Biochemist: The target is a phosphohydrolase-associated domain-containing protein from Dehalococcoidia.

Target sequence: MSPETREAANALRQFLFERVYNIAREEAERAREVVRLLYQYLIGHDEALPTEYKLRDESVARRVVDYIAGMTDNYAQGMAERIITSQHERKARI

Starting nanobody, numbered sequentially along the chain: QVQLVESGGGSVQAGGSLRLSCAASGYTVVLINIGWFRQAPGKEREGVAALRTSSGKLYYADSVKGRFTVSLDNAKNTVYLQMNSLKPEDTALYYCAAALLFRGSFDNEDYYDYWGQGTQVTVSA

Folding the sequences together gives this model.
């Protein structure tokens, strides 16, 4: 392998590693942001909890945490967007 | 309901400085993306500077890099824009904007959920 080919391969490898690392870091940051939004919303809207979480003999905060902890990432992201859209549509119509 | 109130605008001569403030109130959820936009007469509104509060990531438009600094005071729920070395082309109505989630860019105004009323900055030659 020529020195030029080796340098190009190393540059490509570094670029791909950094891209994957940056994507993973962004996904983690987004997940933390979504969880914070859901927690802050649900702590003030515990009527939105599923029945099985409403019936638990624990604090509201613990039930909310347990509900969020059981979500898939896709479900959590979808709920966060619905919360935002609902508030945005309500404001736009009034 | 989230409300954003800008202050600190005014008139200054070229080379001068101003510090804009954006006080946020009425929110029960964390504001994830907070930024400053500006609109000069007859021009489209453009992104100036922004902060992603979860990571501290910063954005600055090329035209203001090195002259403007955005910062957050969590204790006061206030975001600042320190504007130094001001130029006549910085003259505009400056808006504070905030989002509940980061949606992929700092300078797309469609990605911000809440907006202030704006504060005028005028820079004389």
């Amino acid at each position: 392998m020529s020195p030029e080919t080796r340098e190009a391969a190393n540059a490509l490898r570094q670029f791909l590693f950094e891209r994957v690392y940056n994507i993973a870091r962004e996904e983690a940051e987004r997940a933390r942001e979504v969880v914070r939004l859901l927690y802050q919303y649900l702590i003030g809207h515990d009527e939105a909890l599923p029945t099985e979480y409403k019936l638990r003999d624990e604090s509201v905060a613990r039930r909310v945490v347990d509900y969020i902890a059981g979500m898939t990432d896709n479900y959590a992201q979808g709920m966060a967007e619905r919360i935002i859209t609902s508030q945005h549509e309500r404001k736009a119509r009034i | 309901q989230v409300q954003l109130v800008e202050s600190g605008g005014g008139s200054v001569q070229a080379g001068g400085s101003l510090r804009l403030s954006c006080a946020a109130s009425g929110y029960t959820v964390v504001l994830i993306n907070i930024g400053w936009f500006r609109q000069a007469p007859g021009k489209e509104r453009e992104g100036v500077a922004a902060l992603r509060t979860s990571s501290g990531k910063l954005y600055y438009a090329d035209s203001v890099k090195g002259r403007f600094t955005v910062s957050l005071d969590n204790a006061k729920n206030t975001v600042y824009l320190q504007m130094n070395s001001l130029k006549p082309e910085d003259t505009a109505l400056y808006y504070c904007a905030a989002a509940l989630l980061f949606r992929g860019s700092f300078d797309n105004e469609d990605y911000y959920d809440y907006w202030g009323q704006g504060t005028q900055v005028t820079v004389s030659a």

Structural biologist: Every structure and every effect on binding here comes from computation, not from experiment.

Biochemist: T28I+F102I would impair predicted recognition of the target. True?

Structural biologist: True, it is predicted to suffer, so the starting design stays. In the binder, T28 of CDR1 only grazes target Q40, while F102 of CDR3 makes a backbone hydrogen bond to target R30. The variant cannot be placed reliably, so the contacts don't reveal which isoleucine is responsible.

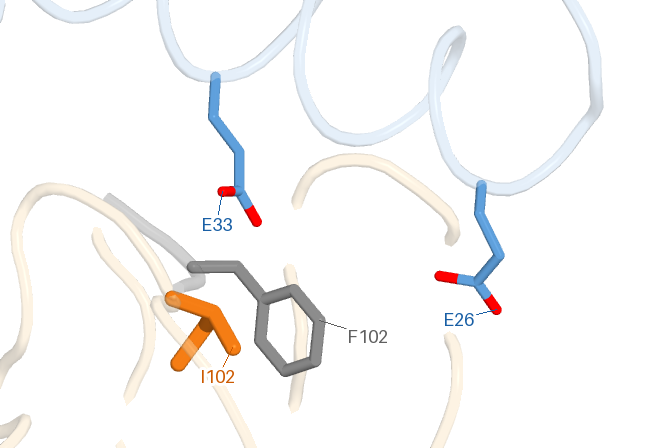
F102I near target E26 and E33, with the old side chain gray, the new one orange and target residues blue. In every panel, a dashed line is a polar contact in that particular model; a bond that most other predictions lack is treated as absent in the text.

Biochemist: I need a binder at least as good as the best design so far. Does I32V+N33L clear that bar?

Structural biologist: Yes, it is predicted to surpass it, and both CDR1 mutations carry forward. The smaller V32 rests against target E33 as I32 did, and neither N33 nor L33 steadily touches the target. Binder Q1 gains packing on target K91, while binder L101 loses it on target E33. The benefit may come indirectly through loop shape.

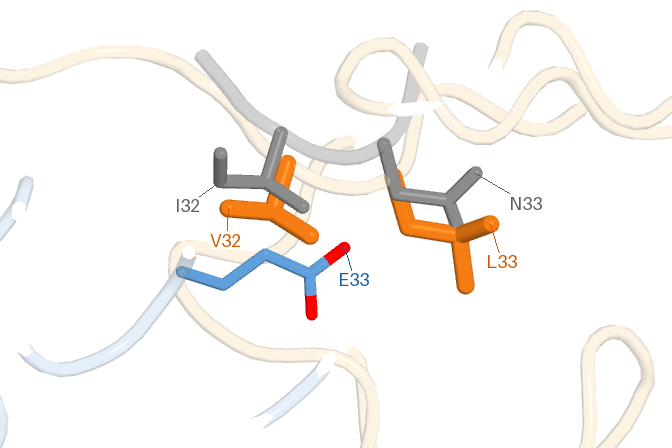
I32V+N33L beside target E33.

Biochemist: Does R52I+L100F represent an improvement in binding?

Structural biologist: No, a large predicted regression, with no dependable pose. Binder R52 in CDR2 forms salt bridges with target E26, E29 and E33, which isoleucine cannot do. Binder L100 in CDR3 lies against target I84, where phenylalanine may be too bulky. Either could contribute.

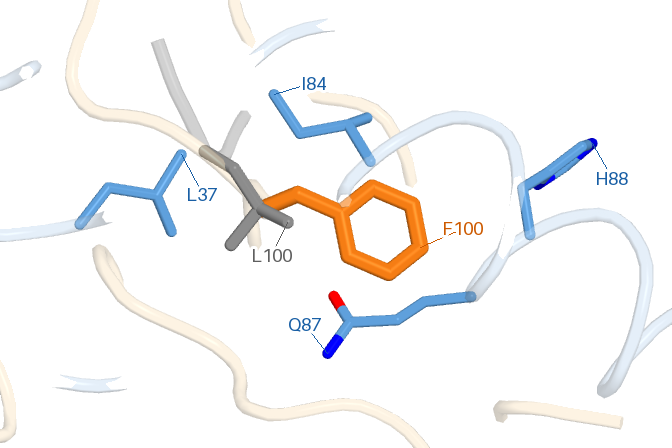
L100F with target L37, I84, Q87 and H88.

Biochemist: I suppose V29I+F102H would impair recognition. Is that so?

Structural biologist: No, predicted recognition stays about level, and neither mutation is kept. In CDR1, V29 packs against target Q40, whereas I29 reaches the more hydrophobic target L37 and Y41. Binder H102 retains the backbone bond to target R30 and adds a hydrogen bond to target E26. Those contacts look attractive, yet bring no net gain.

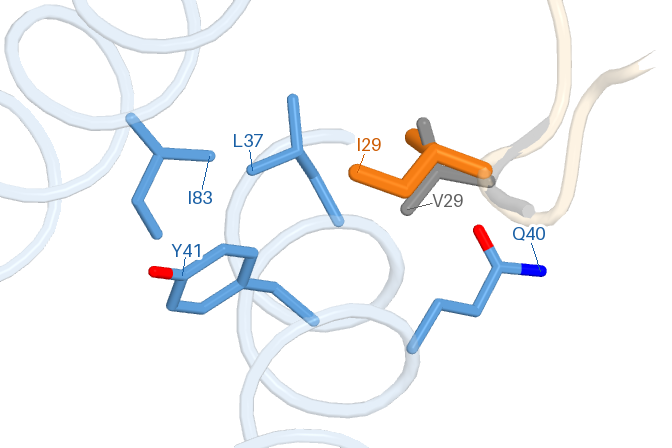
V29I among target L37, Q40, Y41 and I83.

Biochemist: Does F102M at least match the best design so far?

Structural biologist: No, it is predicted to fall short. The backbone bond to target R30 survives, and binder L101 regains target E33, but binder R103 loses its salt bridge to target E81. I infer that the phenyl ring helps position this stretch of CDR3 better than flexible methionine does.

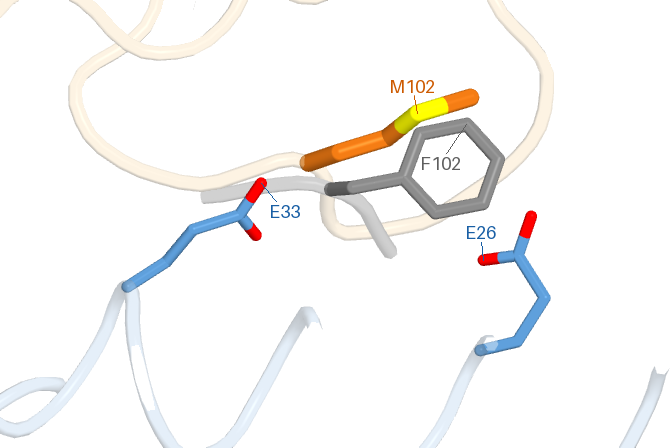
F102M near target E26 and E33.

Biochemist: Is V32A+D113F an improvement?

Structural biologist: No, predicted binding is much worse, and the placement is uncertain. Binder V32 packs against target E33, and alanine offers less surface for that. Binder D113 in CDR3 both leans on and hydrogen-bonds to target H88, and a phenyl ring cannot replace that polar bond. Their effects can't be separated.

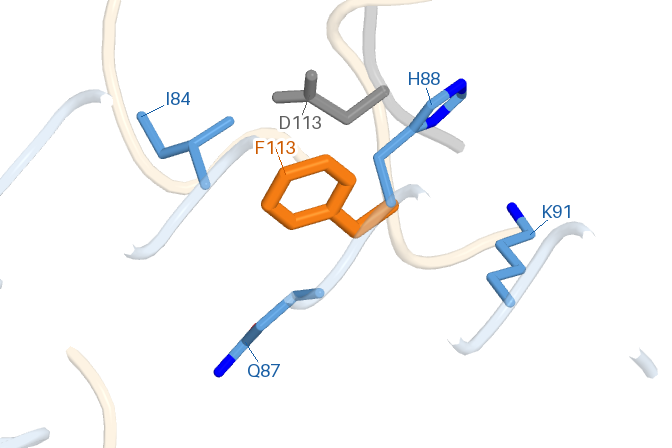
D113F with target I84, Q87, H88 and K91.

Biochemist: V29P+S54D would impair recognition. True?

Structural biologist: True, severely in the prediction, which settles on no trustworthy pose. Binder V29 sits against target Q40, and proline could distort that loop. Binder S54 in CDR2 hydrogen-bonds to target E29 and E33, so aspartate would put a negative charge beside two others, probably repelling them.

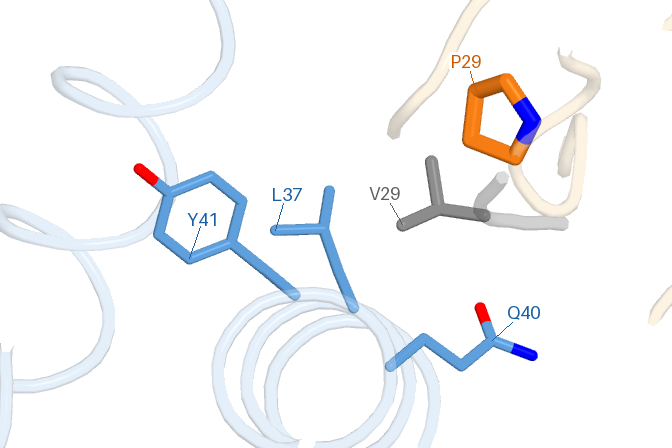
V29P laid onto the earlier design's pose, with target L37, Q40 and Y41.

Biochemist: Does S55T+R103Q hold its own against the best design so far?

Structural biologist: No, it is computed to be weaker. Binder S55 in CDR2 hydrogen-bonds to target E29 through side chain and backbone, while T55 merely packs there. Binder S54 and R52 also lose some contact with that glutamate. In CDR3, Q103 gives up the salt bridge to target E81 and just brushes target R30. Binder L101 regains target E33, apparently too little compensation.

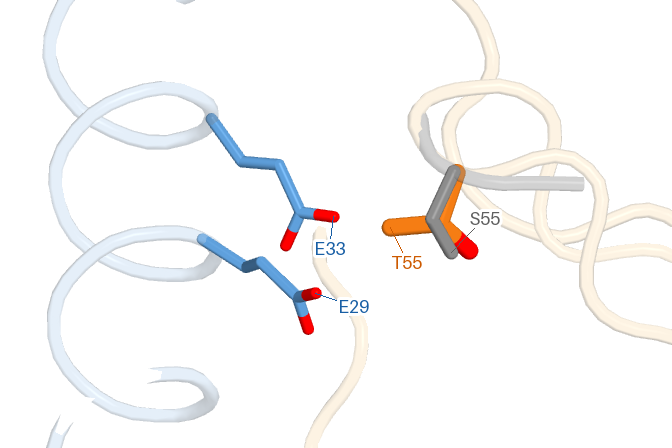
S55T beside target E29 and E33.

Biochemist: Does S54N improve binding?

Structural biologist: No, it is a predicted regression. Serine hydrogen-bonds to target E29 and E33, but asparagine only skims target E29, R32 and R36. Binder F102 gains packing on target R30, while binder V30 loses it on target Q40. Polarity alone seems insufficient, and the short hydroxyl probably has the reach this spot needs.

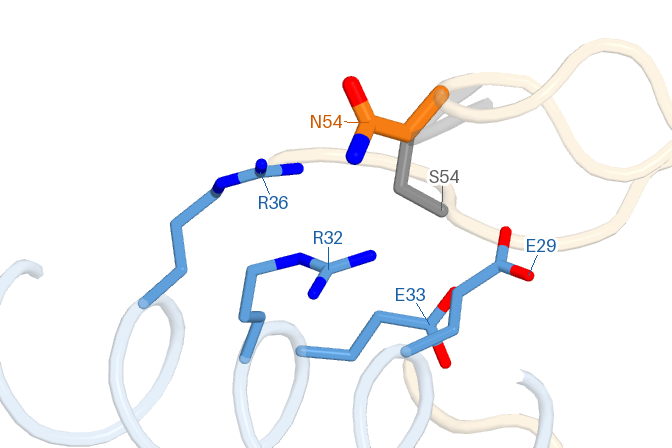
S54N with target E29, R32, E33 and R36.

Biochemist: Would D113H+Y114T impair recognition?

Structural biologist: Yes, the prediction says so. Binder H113 packs against target I84 and H88, but a backbone hydrogen bond to H88 replaces the aspartate's side-chain bond. Binder Y114 lightly touches target Q87 and K91, and T114 only the latter. Binder Q1 also loses its packing on target K91. The extra packing at 113 evidently doesn't offset the other changes.

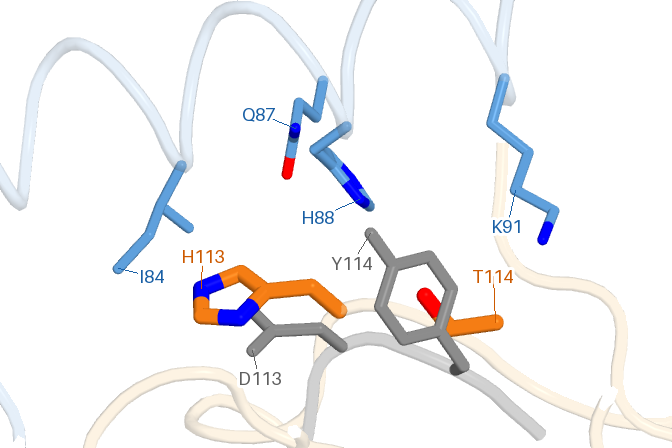
D113H+Y114T with target I84, Q87, H88 and K91.

Biochemist: Is V29I alone at least as good as the best design so far?

Structural biologist: Yes, it is predicted to be better, and it carries forward. The added carbon shifts the side chain's packing from polar target Q40 to target L37 and Y41, which plausibly suit isoleucine well. Since V29I+F102H only broke even, the histidine probably cancelled this benefit despite its extra hydrogen bond.

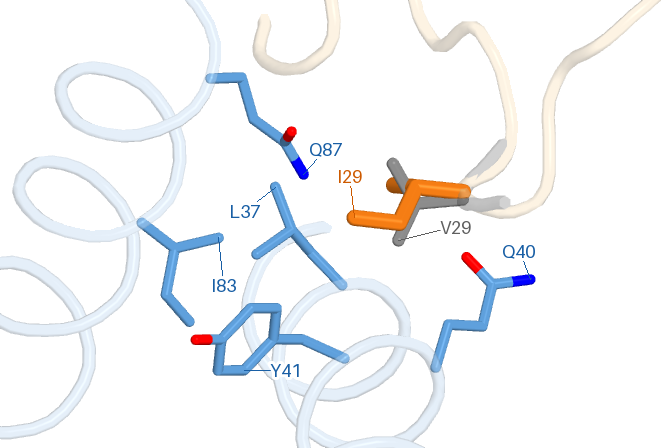
V29I with target L37, Q40, Y41, I83 and Q87.

Biochemist: Does S55D+L100F represent an improvement?

Structural biologist: No, a steep predicted decline, without a reliable arrangement of the chains. Binder S55 hydrogen-bonds to target E29, which would likely repel aspartate. Phenylalanine again replaces the leucine against target I84. Both variants containing L100F fare badly, but each has another plausible culprit.

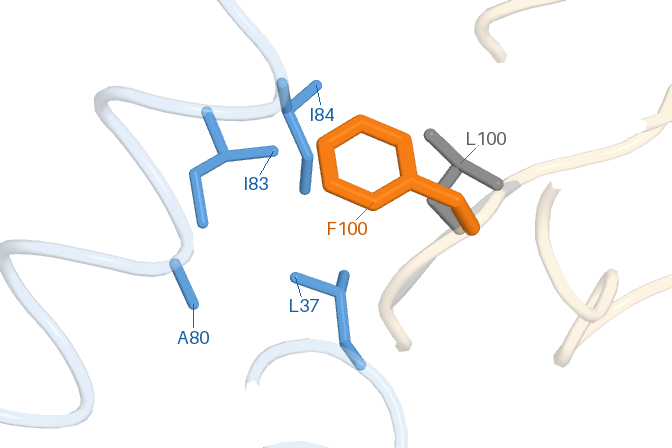
L100F laid onto the earlier design's pose, with target L37, A80, I83 and I84.

Biochemist: V30I+T53R would impair recognition. True?

Structural biologist: True, as modelled. Binder V30 in CDR1 packs against target R36 and Q40, with a backbone hydrogen bond to Q40, and I30 keeps only the Q40 packing. Binder T53 in CDR2 has no lasting contact, while R53 brings positive charge close to target R36, probably unfavorably. Binder I29 also slips off target L37. New contacts from binder Y27 to target Q40 and binder S54 to target E29 don't make up the difference.

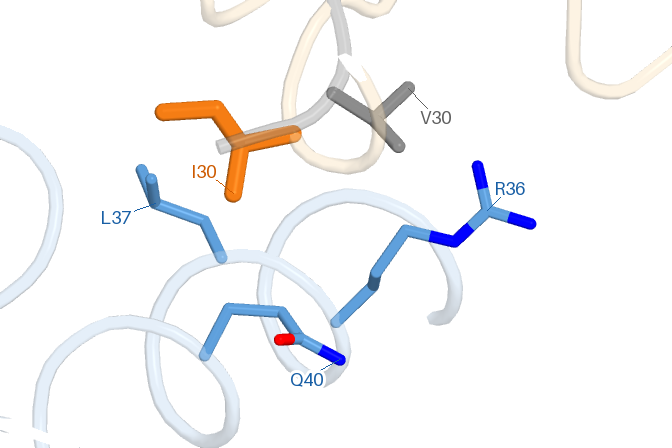
V30I with target R36, L37 and Q40.

Biochemist: Does R52Y+K57I measure up to the best design so far?

Structural biologist: No, it is predicted to fall far short, and its pose is unresolved. Tyrosine cannot reproduce binder R52's salt bridges with target E26, E29 and E33. Binder K57 has no steady contact by now, so I suspect the arginine most, though both mutations remove positive charge from CDR2.

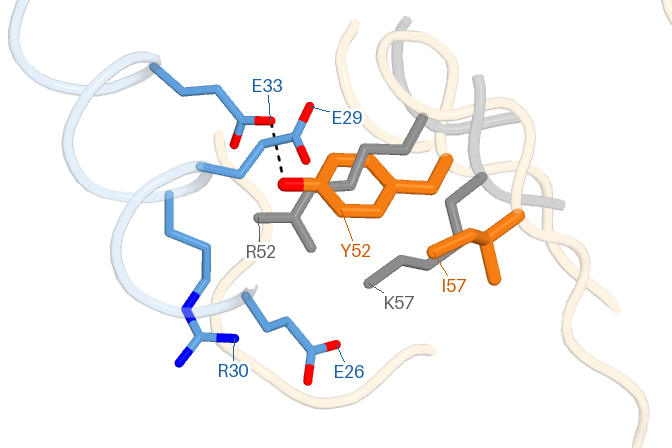
R52Y+K57I with target E26, E29, R30 and E33.

Biochemist: Is S54K+R103L an improvement?

Structural biologist: No, computed binding drops sharply, and no convincing complex emerges. Lysine might seem to suit target E29 and E33, but it is much longer than the serine that hydrogen-bonds to them. Leucine also cannot make binder R103's salt bridge to target E81. Either change could account for the drop.

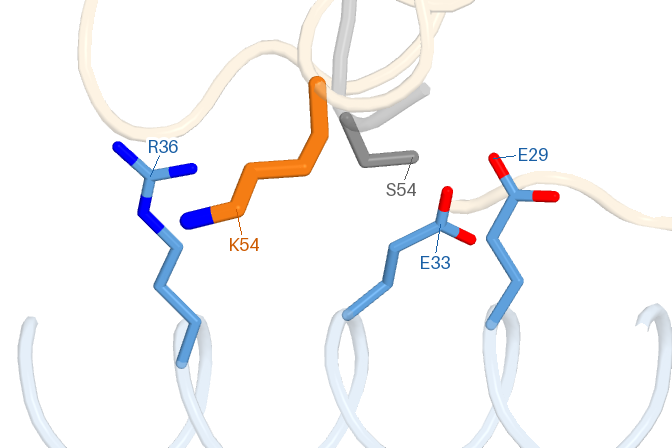
S54K laid onto the earlier design's pose, with target E29, E33 and R36.

Biochemist: I take it L31P+Y111D would impair recognition?

Structural biologist: No, recognition is predicted to improve, and both mutations carry forward. Neither binder position, 31 in CDR1 or 111 in CDR3, steadily touches the target before or after, so contacts don't explain the gain. Proline might stiffen CDR1 in a useful shape, but that is conjecture, and the aspartate could matter as much.

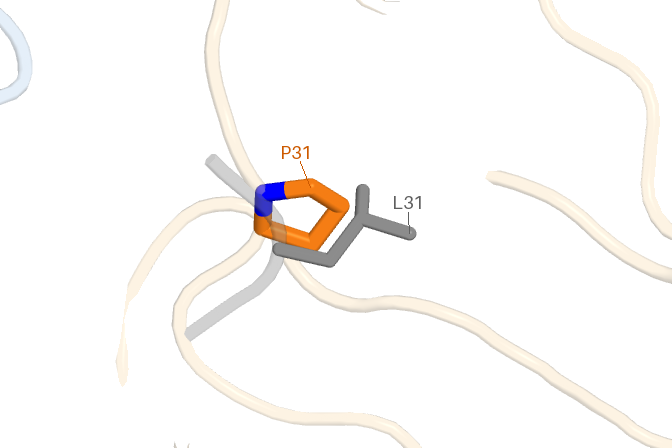
L31P, with no target residue close enough to be drawn.

Biochemist: Does R52G+S55A clear the bar set by the best design so far?

Structural biologist: No, it misses by a wide predicted margin. Glycine loses the salt bridges to target E26, E29 and E33, and alanine loses the hydrogen bond to target E29. Binder S54 lets go of target E33 too, suggesting a cooperative CDR2 network. Removing the arginine's positive charge from beside target R30 is apparently small relief.

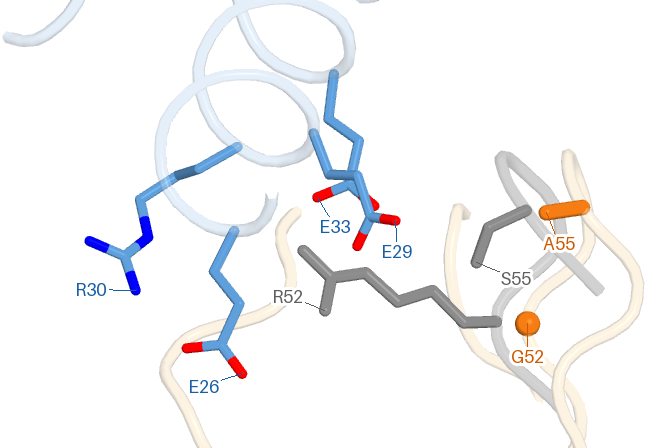
R52G+S55A with target E26, E29, R30 and E33.

Biochemist: Does T28A+L101G improve binding?

Structural biologist: No, it is a major predicted setback. Binder position 28 grazes target Q40 either way. Binder L101 in CDR3, however, nestles against target E33, V34, L37 and I84, whereas glycine scarcely reaches I84. That lost hydrophobic packing is the likely cause, even though binder T53 gains a hydrogen bond to target R36 and binder L100 gains packing on target Q87.

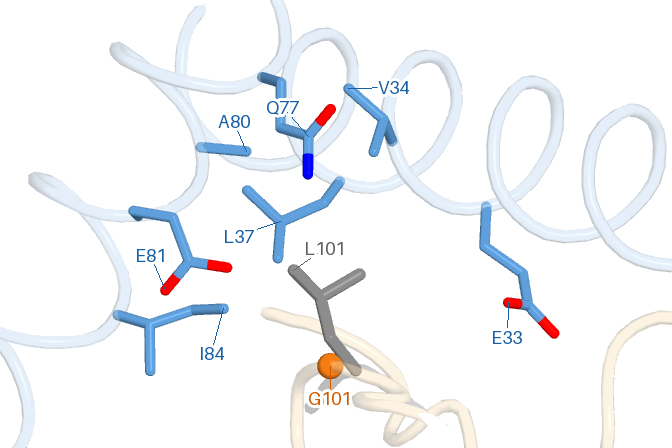
L101G with target E33, V34, L37, Q77, A80, E81 and I84.

Biochemist: R52T+L100N would impair recognition. True?

Structural biologist: True, greatly in the prediction, with no credible placement. Threonine lacks the charge and length for binder R52's salt bridges to target E26, E29 and E33. Asparagine puts a polar amide where binder L100 meets hydrophobic target I84. Both changes look chemically unfavorable.

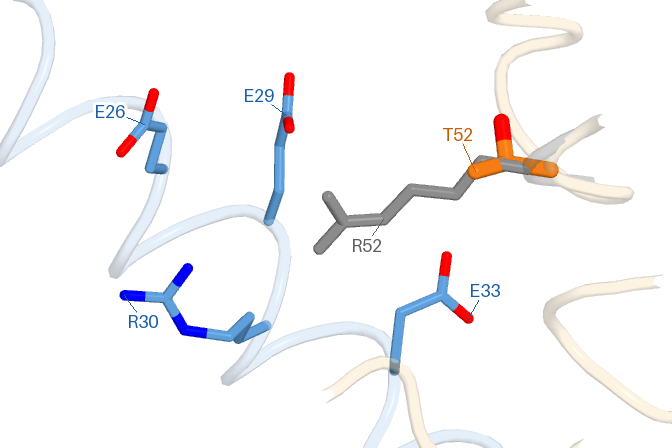
R52T with target E26, E29, R30 and E33.

Biochemist: Which design comes out best overall?

Structural biologist: The one carrying V29I+L31P+I32V+N33L+Y111D. It is predicted to bind far better than the start, with moderate confidence in the modelled interface.

Final sequence: QVQLVESGGGSVQAGGSLRLSCAASGYTIVPVLIGWFRQAPGKEREGVAALRTSSGKLYYADSVKGRFTVSLDNAKNTVYLQMNSLKPEDTALYYCAAALLFRGSFDNEDDYDYWGQGTQVTVSA

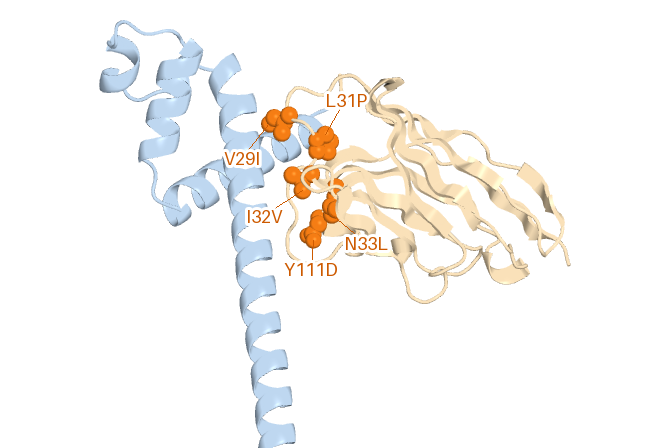
The final complex, with the target pale blue, the binder pale orange and side chains that differ from the start as orange spheres.

Biochemist: What does this target want from a binder?

Structural biologist: The predictions favor a polar network beside hydrophobic packing on its helices. Target E26, E29 and E33 suit a long, positive side chain at binder 52, supported by small hydroxyls at 54 and 55. The target patch of V34, L37 and I84 suits aliphatic side chains, with binder L101 spanning it, L100 against I84 and I29 against L37. Binder V30 holds target R36 and Q40, and binder V32 rests on target E33. In CDR3, phenylalanine fares best at 102, R103 pairs with target E81, and D113 hydrogen-bonds to target H88.

The predictions argue against removing the charge at binder 52, lengthening 54, putting acids beside the target's glutamates, adding positive charge near target R36, or stripping the leucines at binder 100 and 101. Most of that rests on paired mutations, so individual effects remain inferences. What they favor is keeping those anchors while refining CDR1 packing and exploring loop positions that don't touch the target.